# Mutating a minibinder against an NAD-dependent dehydratase

The surface this binder covers belongs to an NAD-dependent dehydratase from Bacteroidota. It brings together helical residues, a short stretch of strand and several loops, including the end of the target chain, and it mixes hydrophobic side chains with charged ones.

Target sequence: MKKKIIIIGANGRISRHLIDFLKENETYQLTLFSRHTKEVAEQAPDANIIQGDALDSEQLDRAIKGQDIVFVNVDGPMNKFADLIVTSMNKNNVKRLIFTTSLGIYKEIPGKFGEWNEAIIGQDLVRYREAADIIEASDLDYTVVRPSWLTDNDEMDFETTQKGESFIGTEVSRKAVAAYIRDIIESGKDVKASVGVNKPGVYDDKPSFIDFNI

Starting minibinder, 92 residues: SKRDLTKEFMEEQLEKIKRIMEIAGDPAKRKELARLQDELARDLGEVEGEPAQKLFVVFRVIDQIIEAGDFEKLPKLNKPVRILEKRAEKLN

Folding the sequences together gives this model.
């Protein structure tokens, strides 16, 4: 009856905002999976808490079994995370995946912002792109989420950009990204999609909190 | 998502950044430079927060300047580093 949602990387700041949005909905049953669980267990005392490592395939399989929706917010060897998640979801017949990557993974950012972004994080984008490619090659009901540069501003406004469109937004709050994720969990939209997420109306050659030029 | 961003953490990274800028053009310091770069990349991946993001950008710009051999550009980062030092003083 309840929709079972697992958050992998539950201690991440986007995840912490998402937990706050979802824990008030009694139609959801949350499972919070992270290496460190004290804070999220206190934040969501009614959630199922799993202390684990997303690089451990047996721990991952046990955590994914019986879930309806898998949300992933991790950082590290992104291609390895994606491979293990897709493999585990296929094994457990779980179809709905929401997986956080990064802006710029398809070179979809035009102009000076695109040049700046490639210069700063281009090497990191290779692993994020590989993760997206693995997910997009799967039969899963996936959403690849591509946030702009993250802020901790207390705001929820966002706009979205579909794959194949130019992505020009420079920044977005972690809370707004979590609001987008909550919205697609509720609506079931953006299946088999890759979606950029940014703060509306903020477009520039770099994020606003970068106050120097080189 | 991993560690809390603290004043002590930021000060440690800023000291490494300043050392990197000091030794970058010295072939005799190549091993120390590589160690500091590796330590910064690892440690910055363990925290979240806007000051850490700004420090990450400063670090990556310095890496590019060094890779290109454009060492005369390094002093341009002195002001961003000073701003980050002041920001770090406001952390717990």
């Amino acid at each position: 009856m309840k929709k079972k949602i697992i958050i992998i990387g539950a201690n991440g700041r986007i995840s912490r905002h998402l937990i706050d949005f979802l824990k008030e909905n009694e139609t959801y049953q949350l499972t919070l999976f992270s290496r460190h669980t004290k804070e999220v267990a206190e934040q969501a005392p009614d959630a199922n808490i799993i202390q684990g490592d997303a690089l451990d395939s047996e721990q991952l399989d046990r955590a994914i079994k019986g879930q309806d929706i898998v949300f992933v917010n991790v950082d590290g060897p992104m291609n390895k995370f994606a491979d293990l998640i897709v493999t585990s979801m296929n094994k457990n017949n779980v179809k709905r995946l929401i997986f956080t990557t990064s802006l710029g993974i398809y070179k979809e950012i035009p102009g000076k912002f695109g040049e700046w972004n490639e210069a700063i994080i281009g090497q990191d984008l290779v692993r994020y792109r590989e993760a997206a490619d693995i997910i997009e090659a799967s039969d899963l009901d996936y959403t690849v989420v591509r946030p702009s540069w993250l802020t901790d501003n207390d705001e929820m406004d966002f706009e979205t950009t579909q794959k194949g469109e130019s992505f020009i937004g420079t920044e977005v709050s972690r809370k707004a990204v979590a609001a987008y994720i909550r919205d697609i969990i509720e609506s079931g939209k953006d299946v088999k999609a890759s979606v950029g997420v940014n703060k509306p109306g903020v477009y520039d050659d770099k994020p606003s909190f970068i106050d120097f030029n080189i | 998502s991993k560690r809390d961003l603290t004043k002590e953490f930021m000060e440690e990274q800023l000291e490494k950044i300043k050392r990197i800028m000091e030794i970058a053009g010295d072939p005799a310091k190549r091993k120390e430079l590589a160690r500091l770069q590796d330590e910064l990349a690892r440690d910055l991946g363990e925290v979240e927060g806007e000051p850490a993001q700004k420090l990450f950008v400063v670090f990556r710009v310095i890496d590019q300047i060094i890779e290109a051999g454009d060492f005369e550009k390094l002093p341009k980062l002195n002001k961003p580093v000073r701003i980050l030092e002041k920001r770090a003083e406001k952390l717990n």

All structures and binding effects here are computed, and none is measured. Each candidate is made from the running best and compared with it, beginning with the starting design. Mutations are always in the binder.

## 1. F56Y and L77F

Q: F56Y with L77F would impair recognition of the target. True?

A: True; predicted recognition is greatly impaired. F56, in binder helix 3, rests against target I121, while L77, in helix 4, meets target F212 and I214. The candidate has no reliable modelled pose. An added hydroxyl or a bulkier ring may disturb these hydrophobic contacts, but the effects cannot be separated.

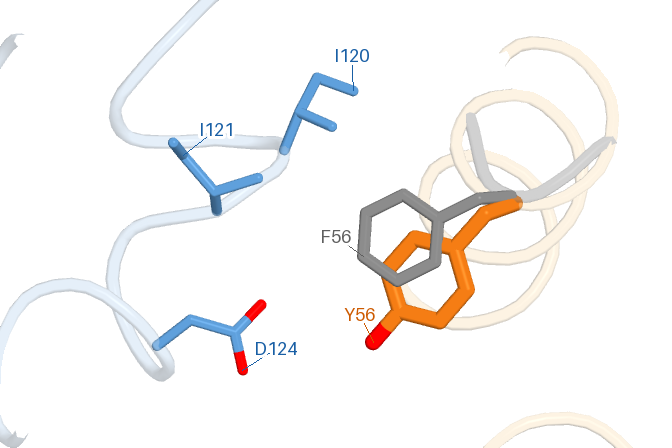
F56Y is overlaid on the earlier pose near target I120, I121 and D124, with the old side chain gray, the new one orange and target residues blue. Throughout, dashed lines are the polar contacts of just the one model drawn; the discussion ignores those that don't recur across predictions.

## 2. K54G and V58A

Q: Should K54G and V58A go into affinity maturation?

A: They are optional; predicted binding is about the same, and neither is kept. In helix 3, K54 forms a salt bridge with target D211 and touches target F212, whereas glycine only grazes target I210. A58 still reaches F212. Binder I83 and R87 pick up contacts with D211, perhaps compensating.

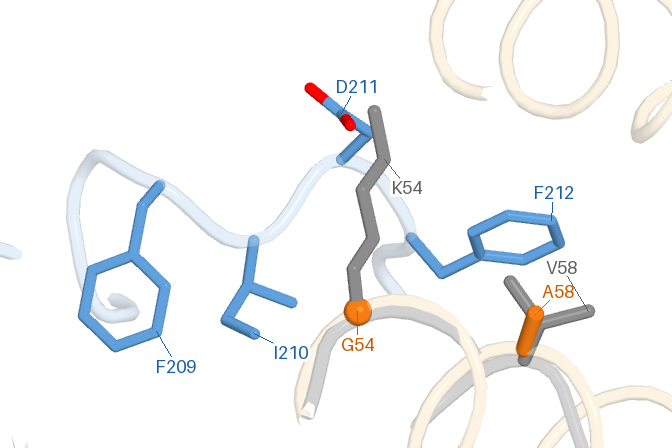
K54G and V58A are shown with target F209, I210, D211 and F212.

## 3. S1H and K76I

Q: In your view, do S1H and K76I make the binder stick better?

A: No, predicted binding is worse. S1, at the binder's tip, has no stable target contact, while K76 in helix 4 lies against target I214. The candidate cannot be placed with confidence, so the cause remains unclear.

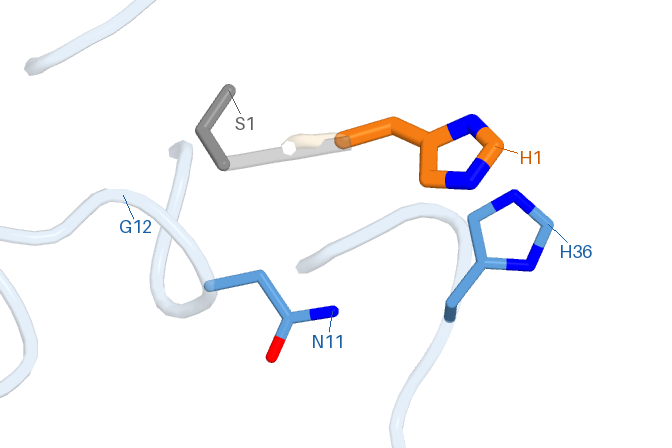
S1H is shown with target N11, G12 and H36.

## 4. E50K

Q: Does the E50K variant enhance binding?

A: No, it sharply reduces predicted binding. E50 in helix 3 only brushes target D152 and F209, and the lysine variant has no dependable pose. The charge reversal may matter, but such light contacts do not explain the loss.

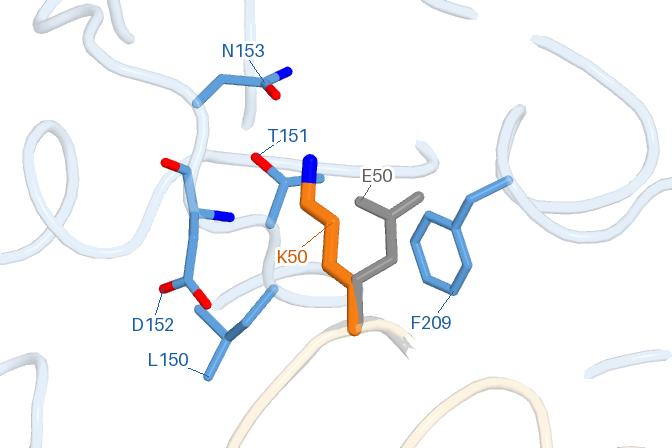
E50K is overlaid on the earlier pose near target L150, T151, D152, N153 and F209.

## 5. R60H

Q: Does R60H improve complementarity at the interface?

A: No, computed binding worsens. From helix 3, R60 lies against target I120, hydrogen-bonds to its backbone and forms a salt bridge with target D124. The candidate's pose is uncertain, but histidine, shorter and mostly uncharged, probably cannot match arginine's reach.

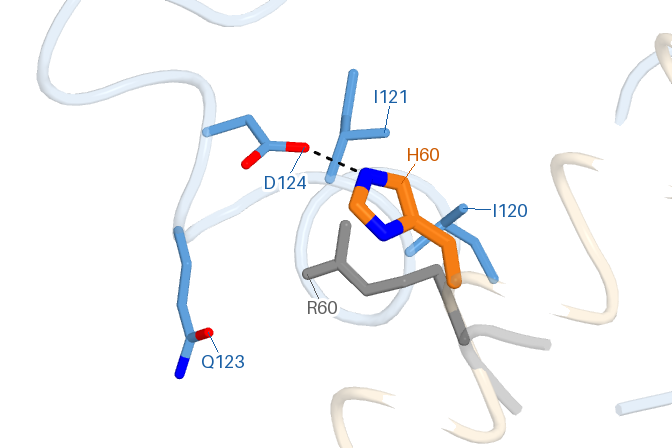
R60H is shown with target I120, I121, Q123 and D124.

## 6. R60G

Q: R60G would impair recognition of the target. True?

A: True; recognition is predicted to suffer badly, and no reliable pose emerges. Glycine removes the whole side chain that engages target I120 and D124, and it may also loosen helix 3.

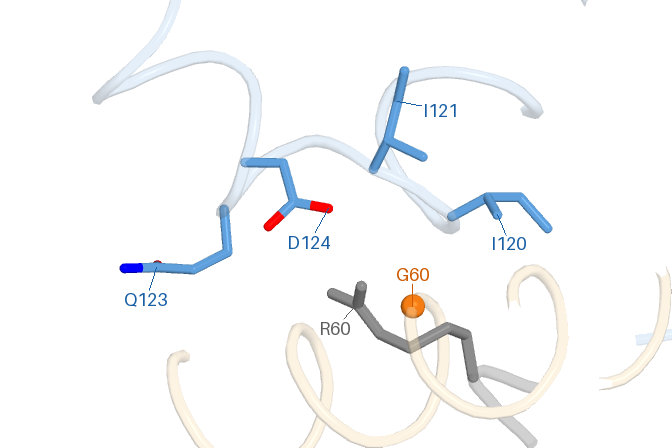
R60G is shown with target I120, I121, Q123 and D124.

## 7. E48W and R60H

Q: Should E48W and R60H go into affinity maturation?

A: No; the pair is expected to undermine binding. Binder loop residue E48 touches target R13 and hydrogen-bonds to its backbone, while R60 holds target I120 and D124. The new contacts cannot be modelled reliably. R60H is already unfavorable alone, so tryptophan offers no evident rescue.

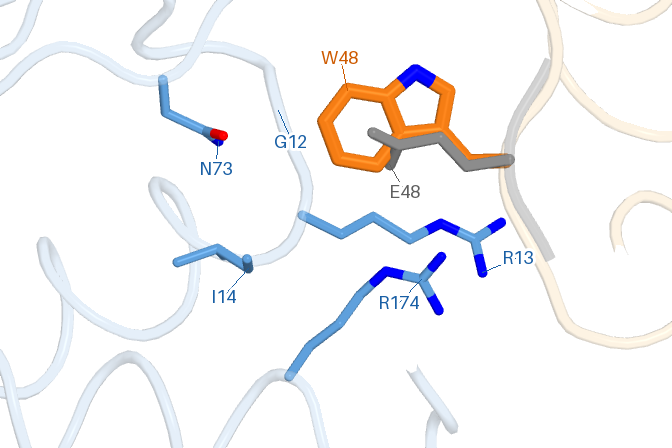
E48W is overlaid on the earlier pose near target G12, R13, I14, N73 and R174.

## 8. K31E

Q: Would you expect K31E to make the binder stick better?

A: No, predicted binding stays roughly level. Position 31, in helix 2, makes no lasting target contact as either lysine or glutamate, which probably explains the tolerance. The starting design remains the running best.

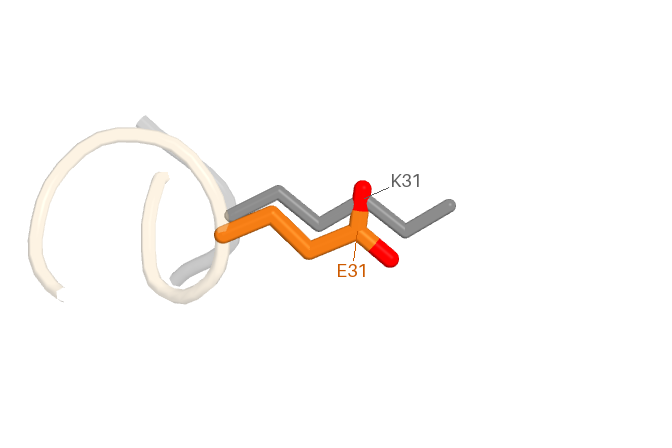
K31E is shown with no target residue close enough to draw.

## 9. K54I

Q: Does the K54I variant enhance binding?

A: Yes, it enhances predicted binding. Lysine's salt bridge to target D211 disappears, but isoleucine keeps the contact with target F212 and adds F209 and I210. Broader hydrophobic packing seems to outweigh the charge pair, even though binder L77 loses touch with F212. This candidate becomes the running best.

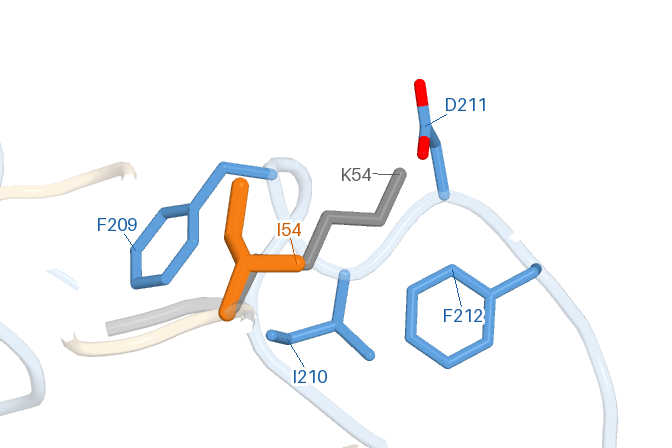
K54I is shown with target F209, I210, D211 and F212.

## 10. F56L

Q: Does F56L improve complementarity at the interface?

A: No, computed binding is essentially unchanged. F56 sits against target I120 and I121, while the smaller leucine only skims I121. New contacts from binder Q53 to target W149 and binder I83 to target F212 may offset that loss. F56 stays.

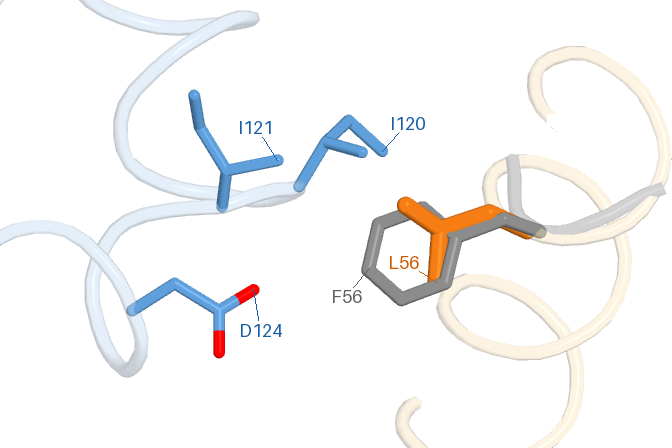
F56L is shown with target I120, I121 and D124.

## 11. I54Y and Q64L

Q: I54Y with Q64L would impair recognition of the target. True?

A: Not true; predicted recognition improves. Tyrosine gives up isoleucine's contact with target F209, keeps I210 and F212, and both touches and hydrogen-bonds to D211. Further along helix 3, L64 replaces glutamine's hydrogen bond to the backbone of target A119 with nonpolar contact there. Binder R60 loses its salt bridge to target D124, while binder D4 gains one to target R13.

A ring with a polar tip plausibly suits the target's partly hydrophobic, partly acidic loop, but neither mutation can be credited alone. Both enter the running best.

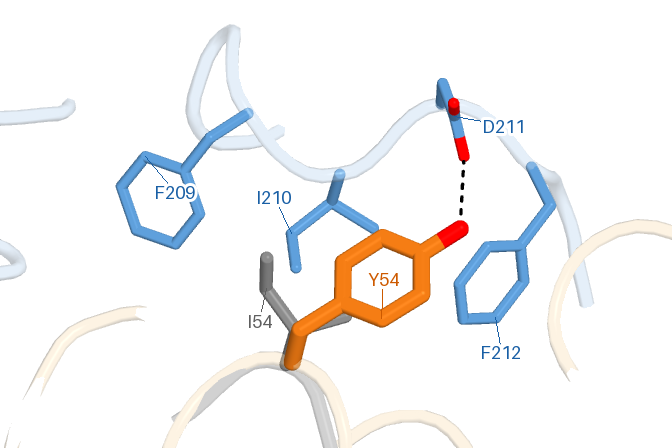
I54Y is shown with target F209, I210, D211 and F212.

## 12. V58L

Q: Should V58L go into affinity maturation?

A: Yes; it is predicted to boost binding. Valine and leucine both meet target F212, but the longer leucine may fit the ring more snugly. Binder L64 also gains contact with target I214, although the bridge from binder D4 to target R13 is lost. V58L joins the running best.

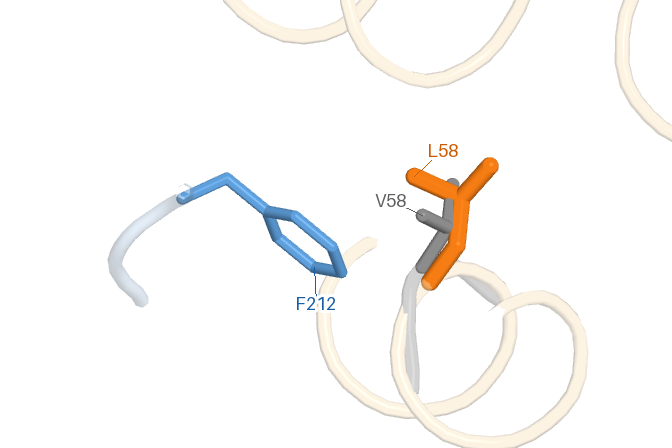
V58L is shown with target F212.

## 13. E48H and F56W

Q: I would appreciate your view: do E48H and F56W make the binder stick better?

A: No, they make predicted binding worse. H48 loses glutamate's hydrogen bond to the backbone of target R13 and hardly reaches that residue. W56 exchanges phenylalanine's packing against target I121 for glancing contacts with I120, I121 and D124. Binder E50 also lets go of target T151 and D152. Either mutation could be responsible, and neither is kept.

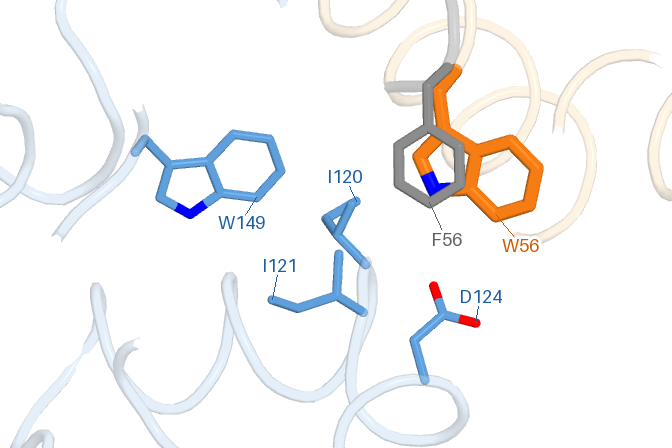
F56W is shown with target I120, I121, D124 and W149.

## 14. E50V and L58W

Q: Does the variant with E50V and L58W enhance binding?

A: No, it greatly reduces predicted binding. In the running best, E50 touches target T151 and hydrogen-bonds to the backbone of target D152, despite the neighboring negative charges. Valine holds neither contact. W58 still meets target F212 but may be too bulky. The two effects are not separated, and the pair is dropped.

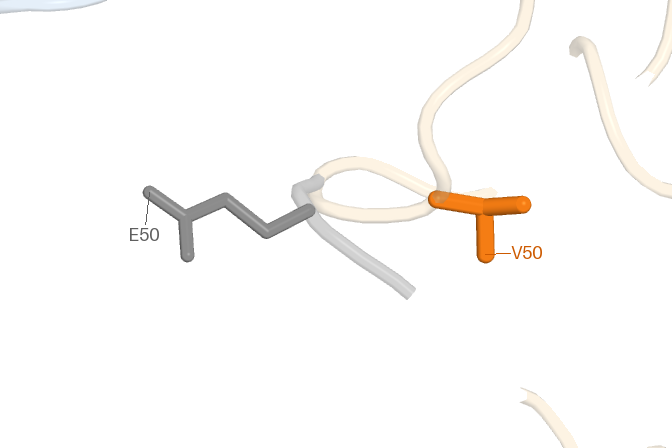
E50V is shown with the old binder overlaid on the new pose and no target residue close enough to draw.

## 15. R60L

Q: Does R60L improve complementarity at the interface?

A: No, computed binding is far worse. Leucine preserves the packing against target I120 but loses the hydrogen bond to its backbone. Because the running best already lacks the salt bridge to target D124, this suggests that arginine's value lies largely in donating that hydrogen bond. The histidine and glycine results fit the same reading.

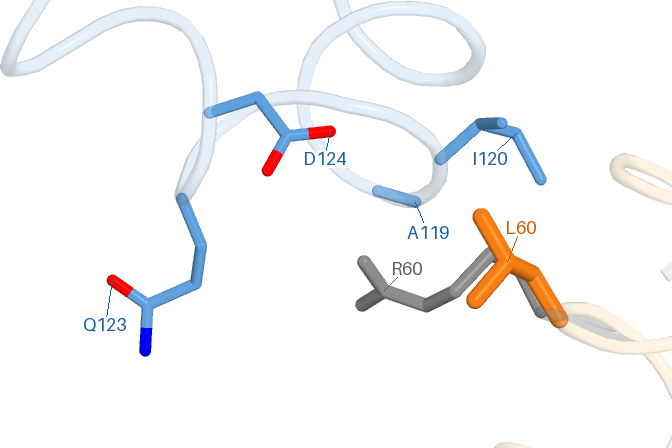
R60L is shown with target A119, I120, Q123 and D124.

## What this target wants

The overall best is candidate 12, which carries K54Y, V58L and Q64L relative to the start. Its predicted binding is far better, and its interface is modelled with confidence.

Final sequence: SKRDLTKEFMEEQLEKIKRIMEIAGDPAKRKELARLQDELARDLGEVEGEPAQYLFVLFRVIDLIIEAGDFEKLPKLNKPVRILEKRAEKLN

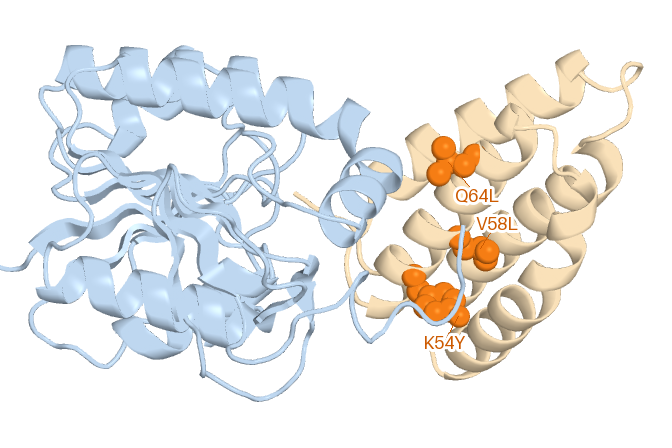
The final complex shows the target in pale blue, the binder in pale orange and the side chains that differ from the start as orange spheres.

The predictions favor an interface carried by binder helix 3, with hydrophobic coverage of the target's terminal loop. Binder Y54, V57, L58 and V61, helped by L77 and P80 from helix 4, gather around target F212. Position 54 does better with isoleucine than lysine, and better again with tyrosine when paired with leucine at 64. Leucine is the preferred side chain among those tried at 58, while 56 accepts phenylalanine or leucine beside target I121.

The predictions also favor keeping polar side chains that reach the target's backbone. The clearest case is binder R60 at target I120, followed by binder E50 at target D152 and, less certainly, binder E48 at target R13. Binder Q53 makes a similar bond to target L150 but is untested. Individual salt bridges appear more expendable.

The changes to avoid, on these predictions, are histidine, glycine or leucine at 60 and lysine at 50. Larger aromatic side chains at 48, 56, 58 and 77 also deserve caution, although each is tried only alongside another mutation.